The target is a tetratricopeptide repeat-containing protein from Actinomycetes.

Target sequence: MGRVHEAIALYEQVLVNAERVLGPDHPDALIFRSSLAGAYEAIGRVHEAIALYEQVLVNAERVLGPDHPNTVAARNNLAVAYHGVGRFGEAIALYERAIRDRERIFGAEHPSVLNSRSNLAGA

Starting minibinder sequence: SSSFDSIKDILSILLEMYEEELKKLEEFAKEIAKSDDDEEKKLKEKFRKMLKRTAIIIEMFFSVMEELQ

The predicted pose of the binder on its target:
């Protein structure tokens, strides 16, 4: 399984180059950072994944806005990661934020709001 | 099993392709740093296409890895 660690190290170098060339706030660079976080999560390095997801969410909210689909996805990814390590209070806070934002945009009875409430109930 | 050995061979090929793509990206990033403003936009777009190709190779690597689990 040394191949997995080698692949992660190479991906980290790809991210460095992407951020250098495009800027760390560029949407494509944020997508690659999120992908690296997913790779960390897949191999059980969940705390490193959370750190990257937190960075992605902060940057996406600032650059793309809180309602942008990529920002919404980043918030969900972080909430799922928090739930996975037992940080339920933090996961619930993000799900509650997602419900408030969807109610503001779509109305309380929209399927996406009902789905967000279902995710919160599971937390 | 021979299926398990074939998956390891595929992973090795993907990793070699990934290393090769990384070298190209690093060389191209140096070229962008030396470019003037008129050329930079065109080179950055080419760089973005190279990144997308590299991401596909990475996704293939991790997809194949899941077959071993």
């Amino acid at each position: 399984m040394g191949r997995v660690h080698e692949a992660i190290a190479l991906y980290e170098q790809v991210l460095v180059n992407a951020e250098r060339v495009l800027g760390p706030d560029h949407p494509d660079a944020l997508i690659f950072r999120s992908s690296l976080a997913g790779a960390y999560e897949a191999i059980g390095r969940v705390h490193e994944a959370i750190a990257l997801y937190e960075q992605v969410l902060v940057n996406a909210e600032r650059v793309l806005g809180p309602d942008h689909p990529n920002t919404v996805a980043a918030r969900n990814n972080l909430a799922v990661a928090y739930h996975g390590v037992g940080r339920f209070g933090e996961a619930i806070a993000l799900y509650e934020r997602a419900i408030r934002d969807r109610e503001r945009i779509f109305g309380a009875e929209h399927p996406s709001v009902l789905n967000s409430r279902s995710n919160l109930a599971g937390a | 099993s021979s299926s398990f050995d074939s998956i390891k061979d595929i992973l090795s090929i993907l990793l070699e392709m990934y290393e090769e793509e990384l070298k190209k990206l690093e060389e191209f990033a140096k070229e962008i740093a030396k470019s003037d403003d008129d050329e930079e936009k065109k080179l950055k777009e080419k760089f973005r296409k190279m990144l997308k190709r590299t991401a596909i190779i990475i996704e293939m690597f991790f997809s194949v890895m899941e077959e071993l689990q």

All structures and binding effects described here are computed predictions, not measurements.

## Design 1

If the binder takes on I32F+L51Q, its complex with the target is predicted to form less readily. The mutations put an aromatic ring on the binder's first helix and a polar amide on its second. Neither this variant nor the start can be placed reliably on the target, so contacts offer no explanation. The start remains the working design.

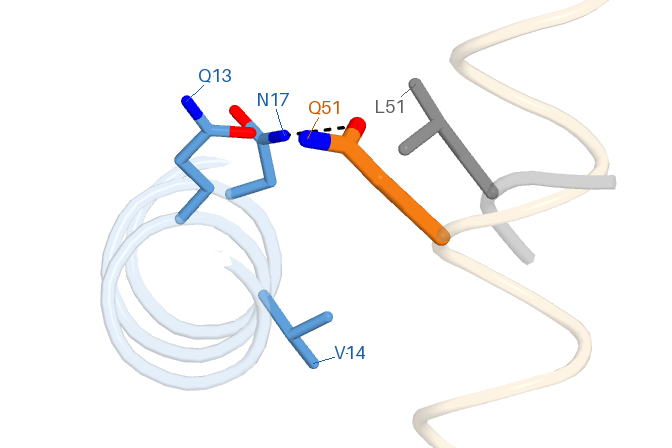
L51Q, with the old binder overlaid on the new pose, the old side chain gray, the new one orange, and target Gln13, Val14 and Asn17 blue. Each close-up shows one of several predicted models, with close polar atoms joined by dashes; the text goes by what most predictions agree on, which may be fewer bonds.

## Design 2

Next comes E26K+L51I, and the result is a looser predicted binder than the working design. One mutation reverses a charge, and the other moves a side-chain branch nearer the backbone, which helices generally tolerate less well. With no dependable pose, the cause stays open, and both are dropped.

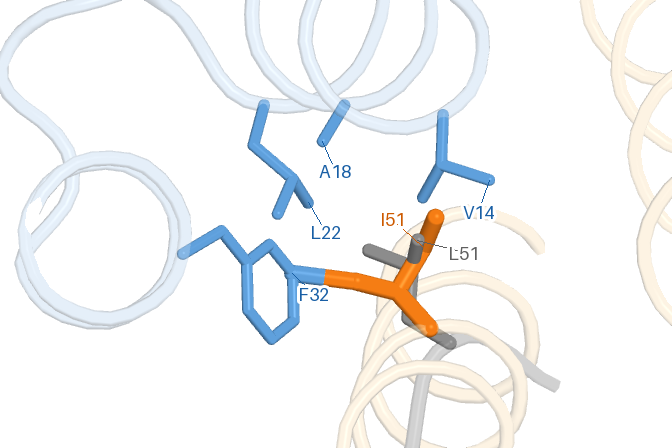
L51I with target Val14, Ala18, Leu22 and Phe32.

## Design 3

Here is the prediction for L15K+K44R: it binds the target worse. Binder Leu15 gives up a hydrophobic side chain for a charged one, while position 44 stays positive. The binder's placement is still uncertain, and neither mutation is kept.

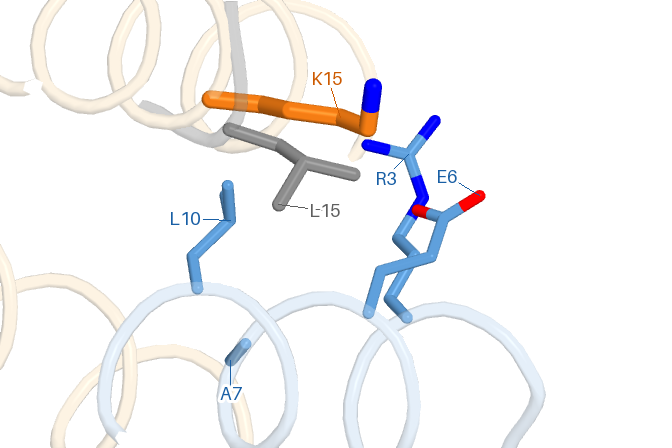
L15K with target Arg3, Glu6, Ala7 and Leu10.

## Design 4

R48H is expected to leave the binder less able to bind the target. Histidine is shorter than arginine and mostly uncharged, so reach or charge might matter, but there is no trustworthy pose to check this against. The binder keeps Arg48.

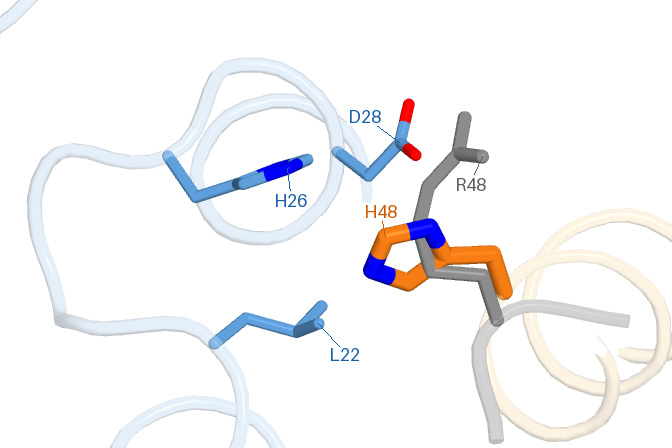
R48H with target Leu22, His26 and Asp28.

## Design 5

Against the target, L51K is predicted to perform worse than the working design. Because this mutation comes alone, it suggests that binder position 51 suits leucine better than a charged lysine, although its contacts remain unresolved. The start is still the working design.

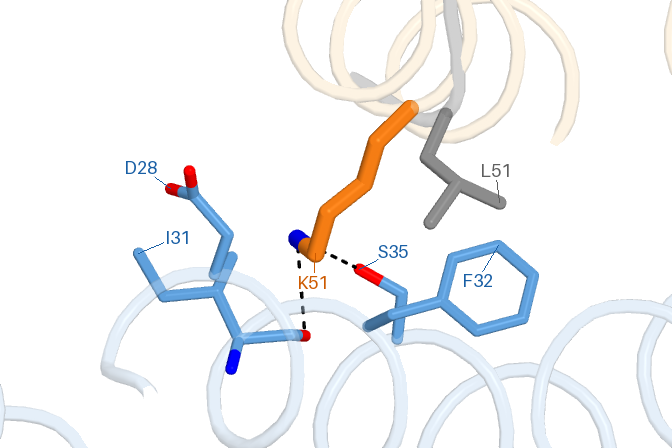
L51K, with the old binder overlaid on the new pose, beside target Asp28, Ile31, Phe32 and Ser35.

## Design 6

L11M+E26D+A33D+A55R improves predicted binding, and the complex now has a well-defined pose. On the binder's first helix, Asp26 hydrogen-bonds to target Asn17 and Asp33 forms a salt bridge with target Arg20, while Met11 finds no steady partner. On the second, Arg55 lies against target Ile31, Phe32 and Ser35, a reminder that arginine offers a long packing surface as well as a charge.

These contacts plausibly help hold the binder in place, but no single mutation can take the credit. All four enter the working design.

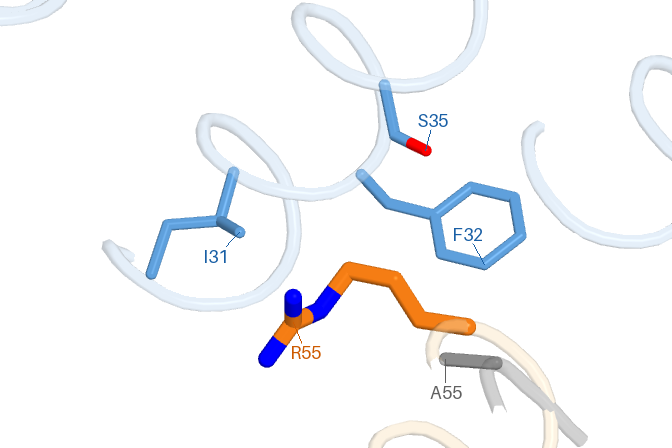
A55R with target Ile31, Phe32 and Ser35.

## Design 7

With L15N+A29E+R48Y+I58W, the complex is predicted to form far less readily. In the working design, binder Leu15 rests on target Arg3, Glu6 and Ala7, and binder Ala29 grazes target Arg20 and Val21. Binder Arg48 makes a salt bridge with target Asp28, and binder Ile58 meets target Tyr11 and Phe32.

The variant changes polarity, charge or bulk at all these sites and no longer has a reliable pose. The blame cannot be divided, and the set is discarded.

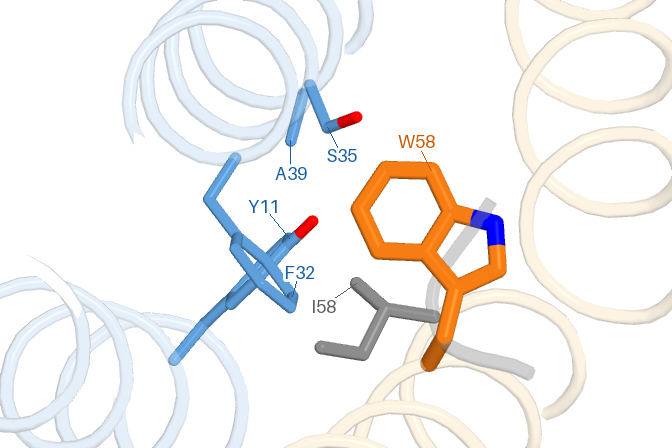
I58W with target Tyr11, Phe32, Ser35 and Ala39.

## Design 8

The pair under evaluation is F62Y+E66V, and it gives a looser predicted binder. Before the change, binder Phe62 sits among target Ala7, Ile8, Tyr11 and Ala39, and binder Glu66 touches target Ala42. Afterward the pose is uncertain. Tyrosine's hydroxyl may be costly to bury in such a nonpolar patch, though E66V could also contribute. Neither is kept.

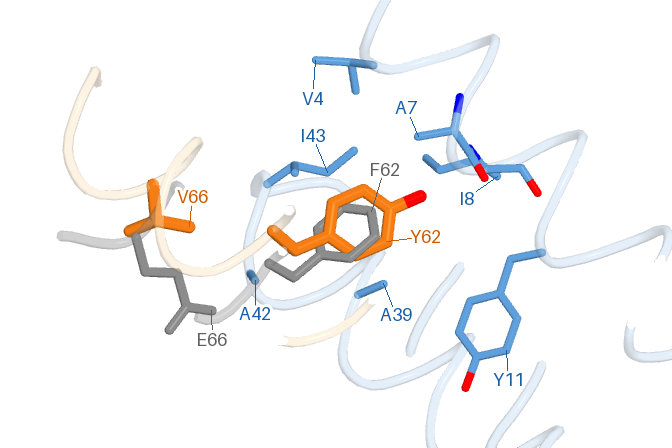
F62Y+E66V with target Ala7, Ile8, Tyr11, Ala39 and Ala42.

## Design 9

Here is how R48T+K52I comes out: predicted binding is about the same. Binder Thr48 still touches target Asp28 but cannot make arginine's salt bridge. Binder position 52 loses its marginal contact with that aspartate, and binder Glu66 leaves target Ala42. The salt bridge thus seems dispensable, at least in this pairing. The working design stays as it is.

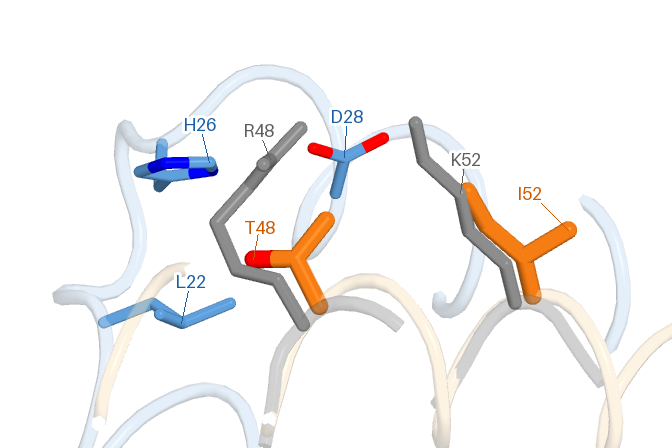
R48T+K52I with target Leu22, His26 and Asp28.

## Design 10

Y18L is expected to leave the binder far better able to bind the target. Binder Tyr18, on the first helix, lies against target Leu10, Tyr11 and Val14 and hydrogen-bonds to the backbone of the first two. Leucine keeps only the contact with target Leu10. Elsewhere, binder Ile32 and Glu66 lose touch with target Val21 and Ala42, respectively.

The contacts alone do not explain the gain. Perhaps the large ring crowds the interface and leucine lets the helices settle more comfortably. Y18L joins the working design.

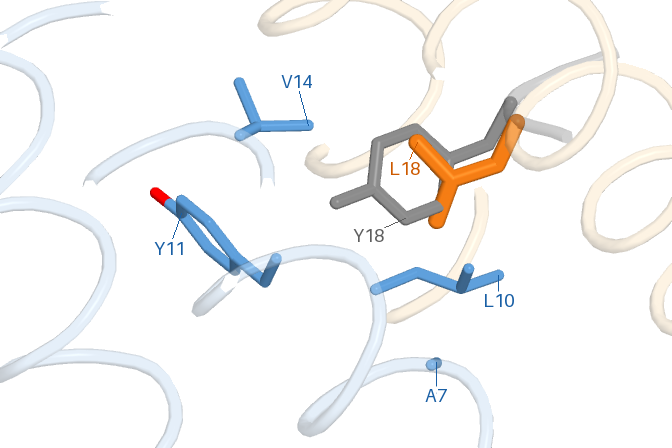
Y18L with target Ala7, Leu10, Tyr11 and Val14.

## Design 11

Against the target, L22Q+K44W+I58L+F62Y is predicted to perform far worse than the working design. Beforehand, binder Leu22 contacts target Leu10, Gln13 and Val14, and binder Lys44 hydrogen-bonds to the backbone of target Val21. Binder Ile58 and Phe62 cover largely nonpolar surface. The variant cannot be placed with confidence and is set aside. F62Y has now twice accompanied a lost pose, which casts suspicion on it without isolating it.

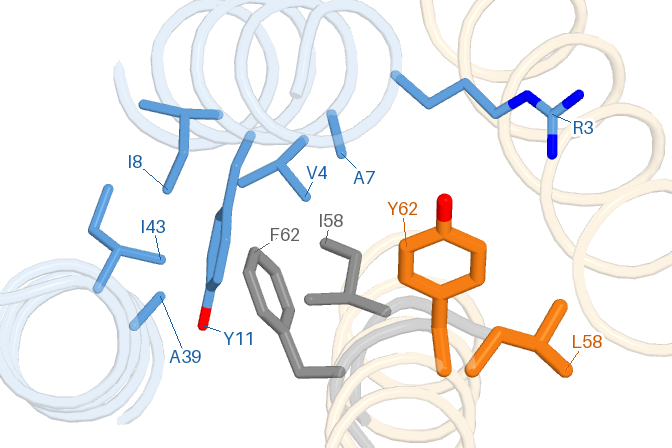
F62Y+I58L, with the variant overlaid on the earlier pose, beside target Ala7, Ile8, Tyr11 and Ala39.

## Design 12

K8H+F47M+L51M+T54F greatly weakens predicted binding. Binder Phe47 spans target Asn17, Ala18, Val21 and Leu22, whereas methionine reaches only Asn17 and Val21 of these. Binder Met51 picks up target Leu22, and binder Phe54 adds target Leu10 and Tyr11. Binder position 8 has no steady contact either way.

Meanwhile, binder Leu18 loses target Leu10 and binder Ile58 loses target Phe32, although other contacts appear. The new ring may displace its neighbors, or the old ring may be missed. None of these mutations is retained.

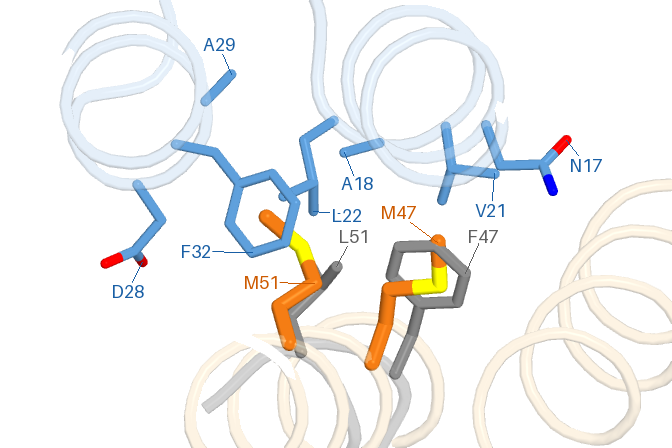
L51M+F47M with target Asn17, Ala18, Val21, Leu22 and Phe32.

## Design 13

If the binder undergoes L15F+R55A, the complex is expected to form less readily. Binder Phe15 keeps leucine's partners and adds target Leu10, while binder Ala55 holds target Phe32 but loses target Ile31. Binder Thr54 also parts from target Val14, and binder Phe61 from target Arg3 and Val4. These scattered losses may outweigh the local gain, and the pair is dropped.

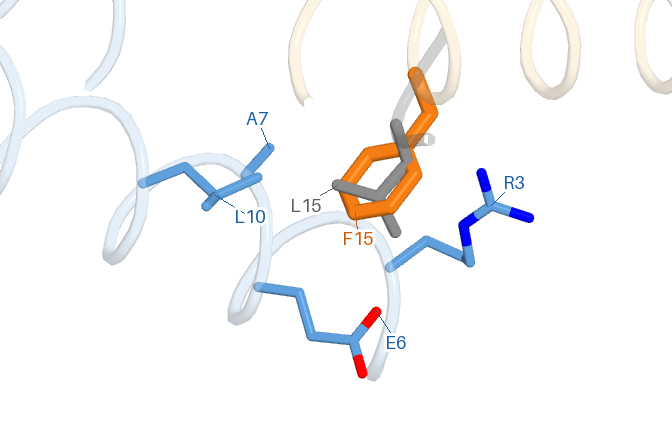
L15F with target Arg3, Glu6, Ala7 and Leu10.

## Design 14

Now E19R+I58L is evaluated, and it yields a tighter predicted binder. Binder position 19 trades a contact with target Leu10 for a salt bridge with target Glu6. Binder Leu58 meets target Tyr11 and Phe32, as isoleucine does. Around them, binder Phe62 gains target Tyr11, while binder Leu18 and Thr54 ease away from target Leu10 and Phe32, respectively.

The new charge pair is an appealing explanation, but leucine's shape may help too. Both mutations are carried forward.

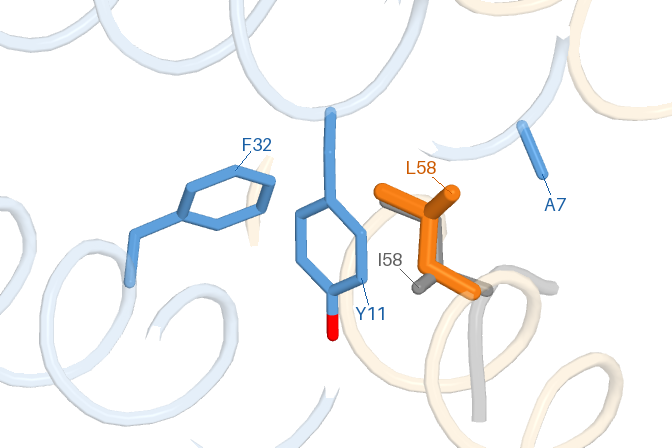
I58L with target Ala7, Tyr11 and Phe32.

## Design 15

For L18F+A29S, the prediction is this: it binds the target worse. Binder Leu18 only brushes target Leu10, whereas phenylalanine presses against target Leu10 and Val14. Binder Ser29 adds a hydrogen bond to target Arg20. These added contacts do not account for the decline, though it fits the idea that an aromatic ring is too bulky at binder position 18. Neither mutation is kept.

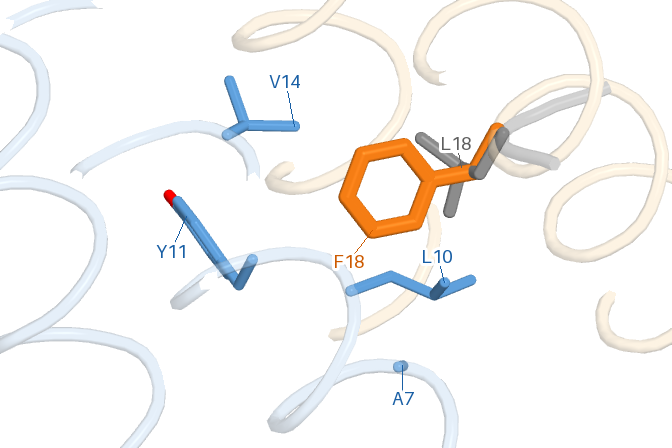
L18F with target Ala7, Leu10, Tyr11 and Val14.

## Design 16

M65Y is expected to leave the binder about as able to bind the target as before. Near the end of the binder's second helix, Met65 touches target Val4, Ala42 and Ile43. Tyrosine keeps the valine and isoleucine contacts, so this nonpolar patch appears to accept either side chain. The working design retains methionine.

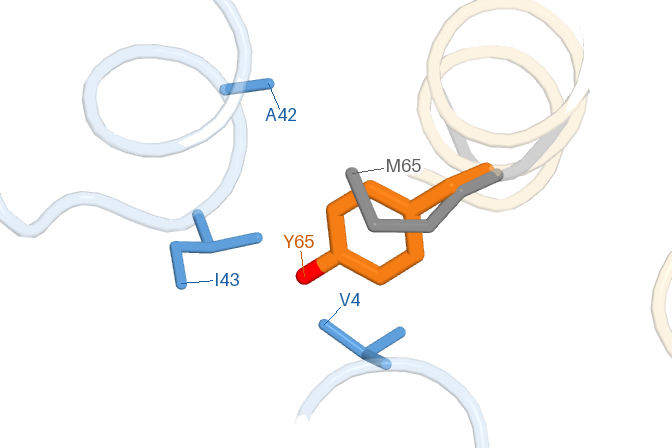
M65Y with target Val4, Ala42 and Ile43.

## Design 17

Against the target, L18S+A29E is predicted to fare far worse than the working design. Binder Leu18 and Ala29 make only glancing contacts, and their replacements make no steady ones. The pose shifts, breaking the salt bridge from binder Asp33 to target Arg20 and separating binder Leu25 and Arg48 from target Val14 and His26, respectively.

Serine may be too small and polar, or glutamate may fit poorly where alanine sits. Both are discarded.

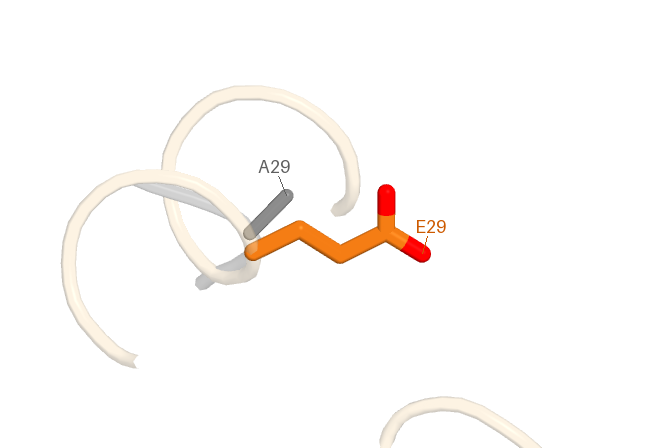
A29E, with the old binder overlaid on the new pose and no target residue near enough to draw.

## Design 18

F61E sharply weakens predicted binding. Binder Phe61 covers target Arg3, Val4 and Ala7, whereas glutamate scarcely reaches the alanine and forms no salt bridge with the arginine. Other contacts rearrange, including the loss of target Leu10 by binder Leu22. This single mutation suggests that the site needs a broad nonpolar surface, despite the positive charge nearby. The binder keeps Phe61.

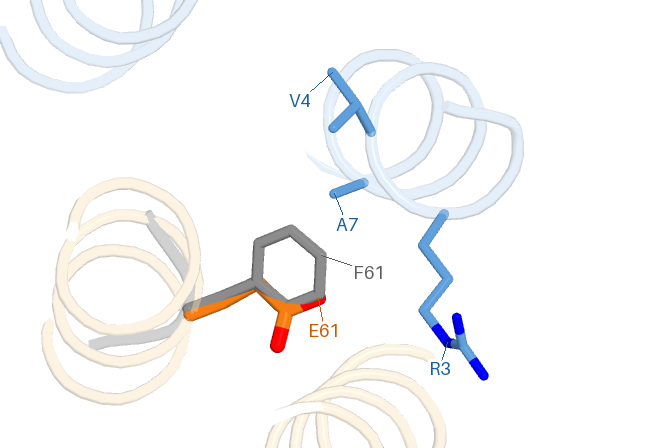
F61E with target Arg3, Val4 and Ala7.

## Design 19

If the binder carries F28L+M65Y, the complex is predicted to form more readily. Binder Tyr65 again rests on target Val4 and Ile43, and binder Arg48 loses target His26. Since M65Y alone changes little, the gain points to F28L, by itself or in concert with the tyrosine. Binder position 28 has no steady target contact before or after, so its effect is presumably indirect. Both mutations are kept.

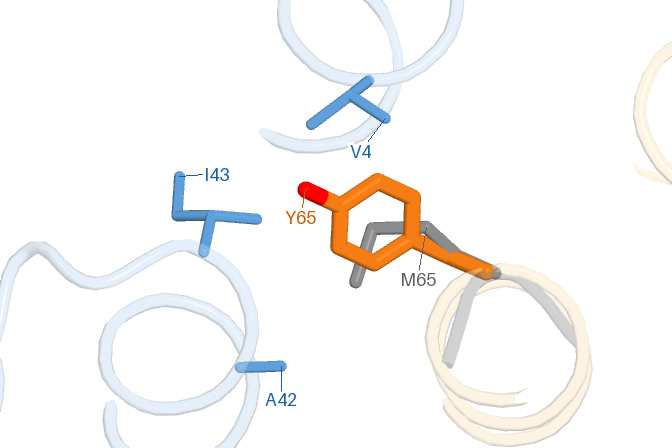
M65Y with target Val4, Ala42 and Ile43.

## The resulting binder

Design 19 is the best overall, and is predicted to bind far better than the start. It carries L11M+Y18L+E19R+E26D+F28L+A33D+A55R+I58L+M65Y and has a confidently modelled interface.

Final sequence: SSSFDSIKDIMSILLEMLREELKKLDELAKEIDKSDDDEEKKLKEKFRKMLKRTRIILEMFFSVYEELQ

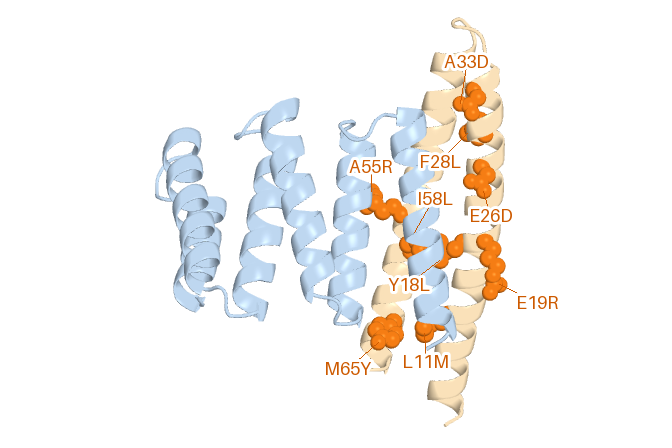
The whole final complex, with the target pale blue, the binder pale orange, and side chains that differ from the start as orange spheres.

## What this target wants

The predictions favor a largely hydrophobic face built from both binder helices. On the first, Leu15, Leu22 and Leu25 follow the target surface from Arg3 to Val14. On the second, Phe47, Leu51 and Leu58 cover a patch that includes target Tyr11, Ala18, Val21 and Phe32. Binder Phe61 and Phe62 lay their rings over target Val4, Ala7 and Ile8, with tyrosine or methionine acceptable at binder position 65. Leucine is favored over the original aromatics at binder position 18 and, at least alongside Tyr65, at 28.

Complementary polar groups complete the favored face. Binder Arg19 pairs with target Glu6, binder Asp26 with target Asn17, and binder Asp33 with target Arg20, while binder Arg55 stretches across target Ile31, Phe32 and Ser35. These arrive in combinations, so their individual worth is uncertain. The salt bridge from binder Arg48 to target Asp28 seems optional, though histidine is a poor substitute.

On the binder, the predictions argue against glutamate at 61 and lysine at 51. More tentatively, since these never appear alone, they disfavor tyrosine at 62, glutamate at 29, and serine or phenylalanine at 18. They also caution against adding bulk just to gain contacts, because here a smaller side chain that touches less can give the better predicted binder.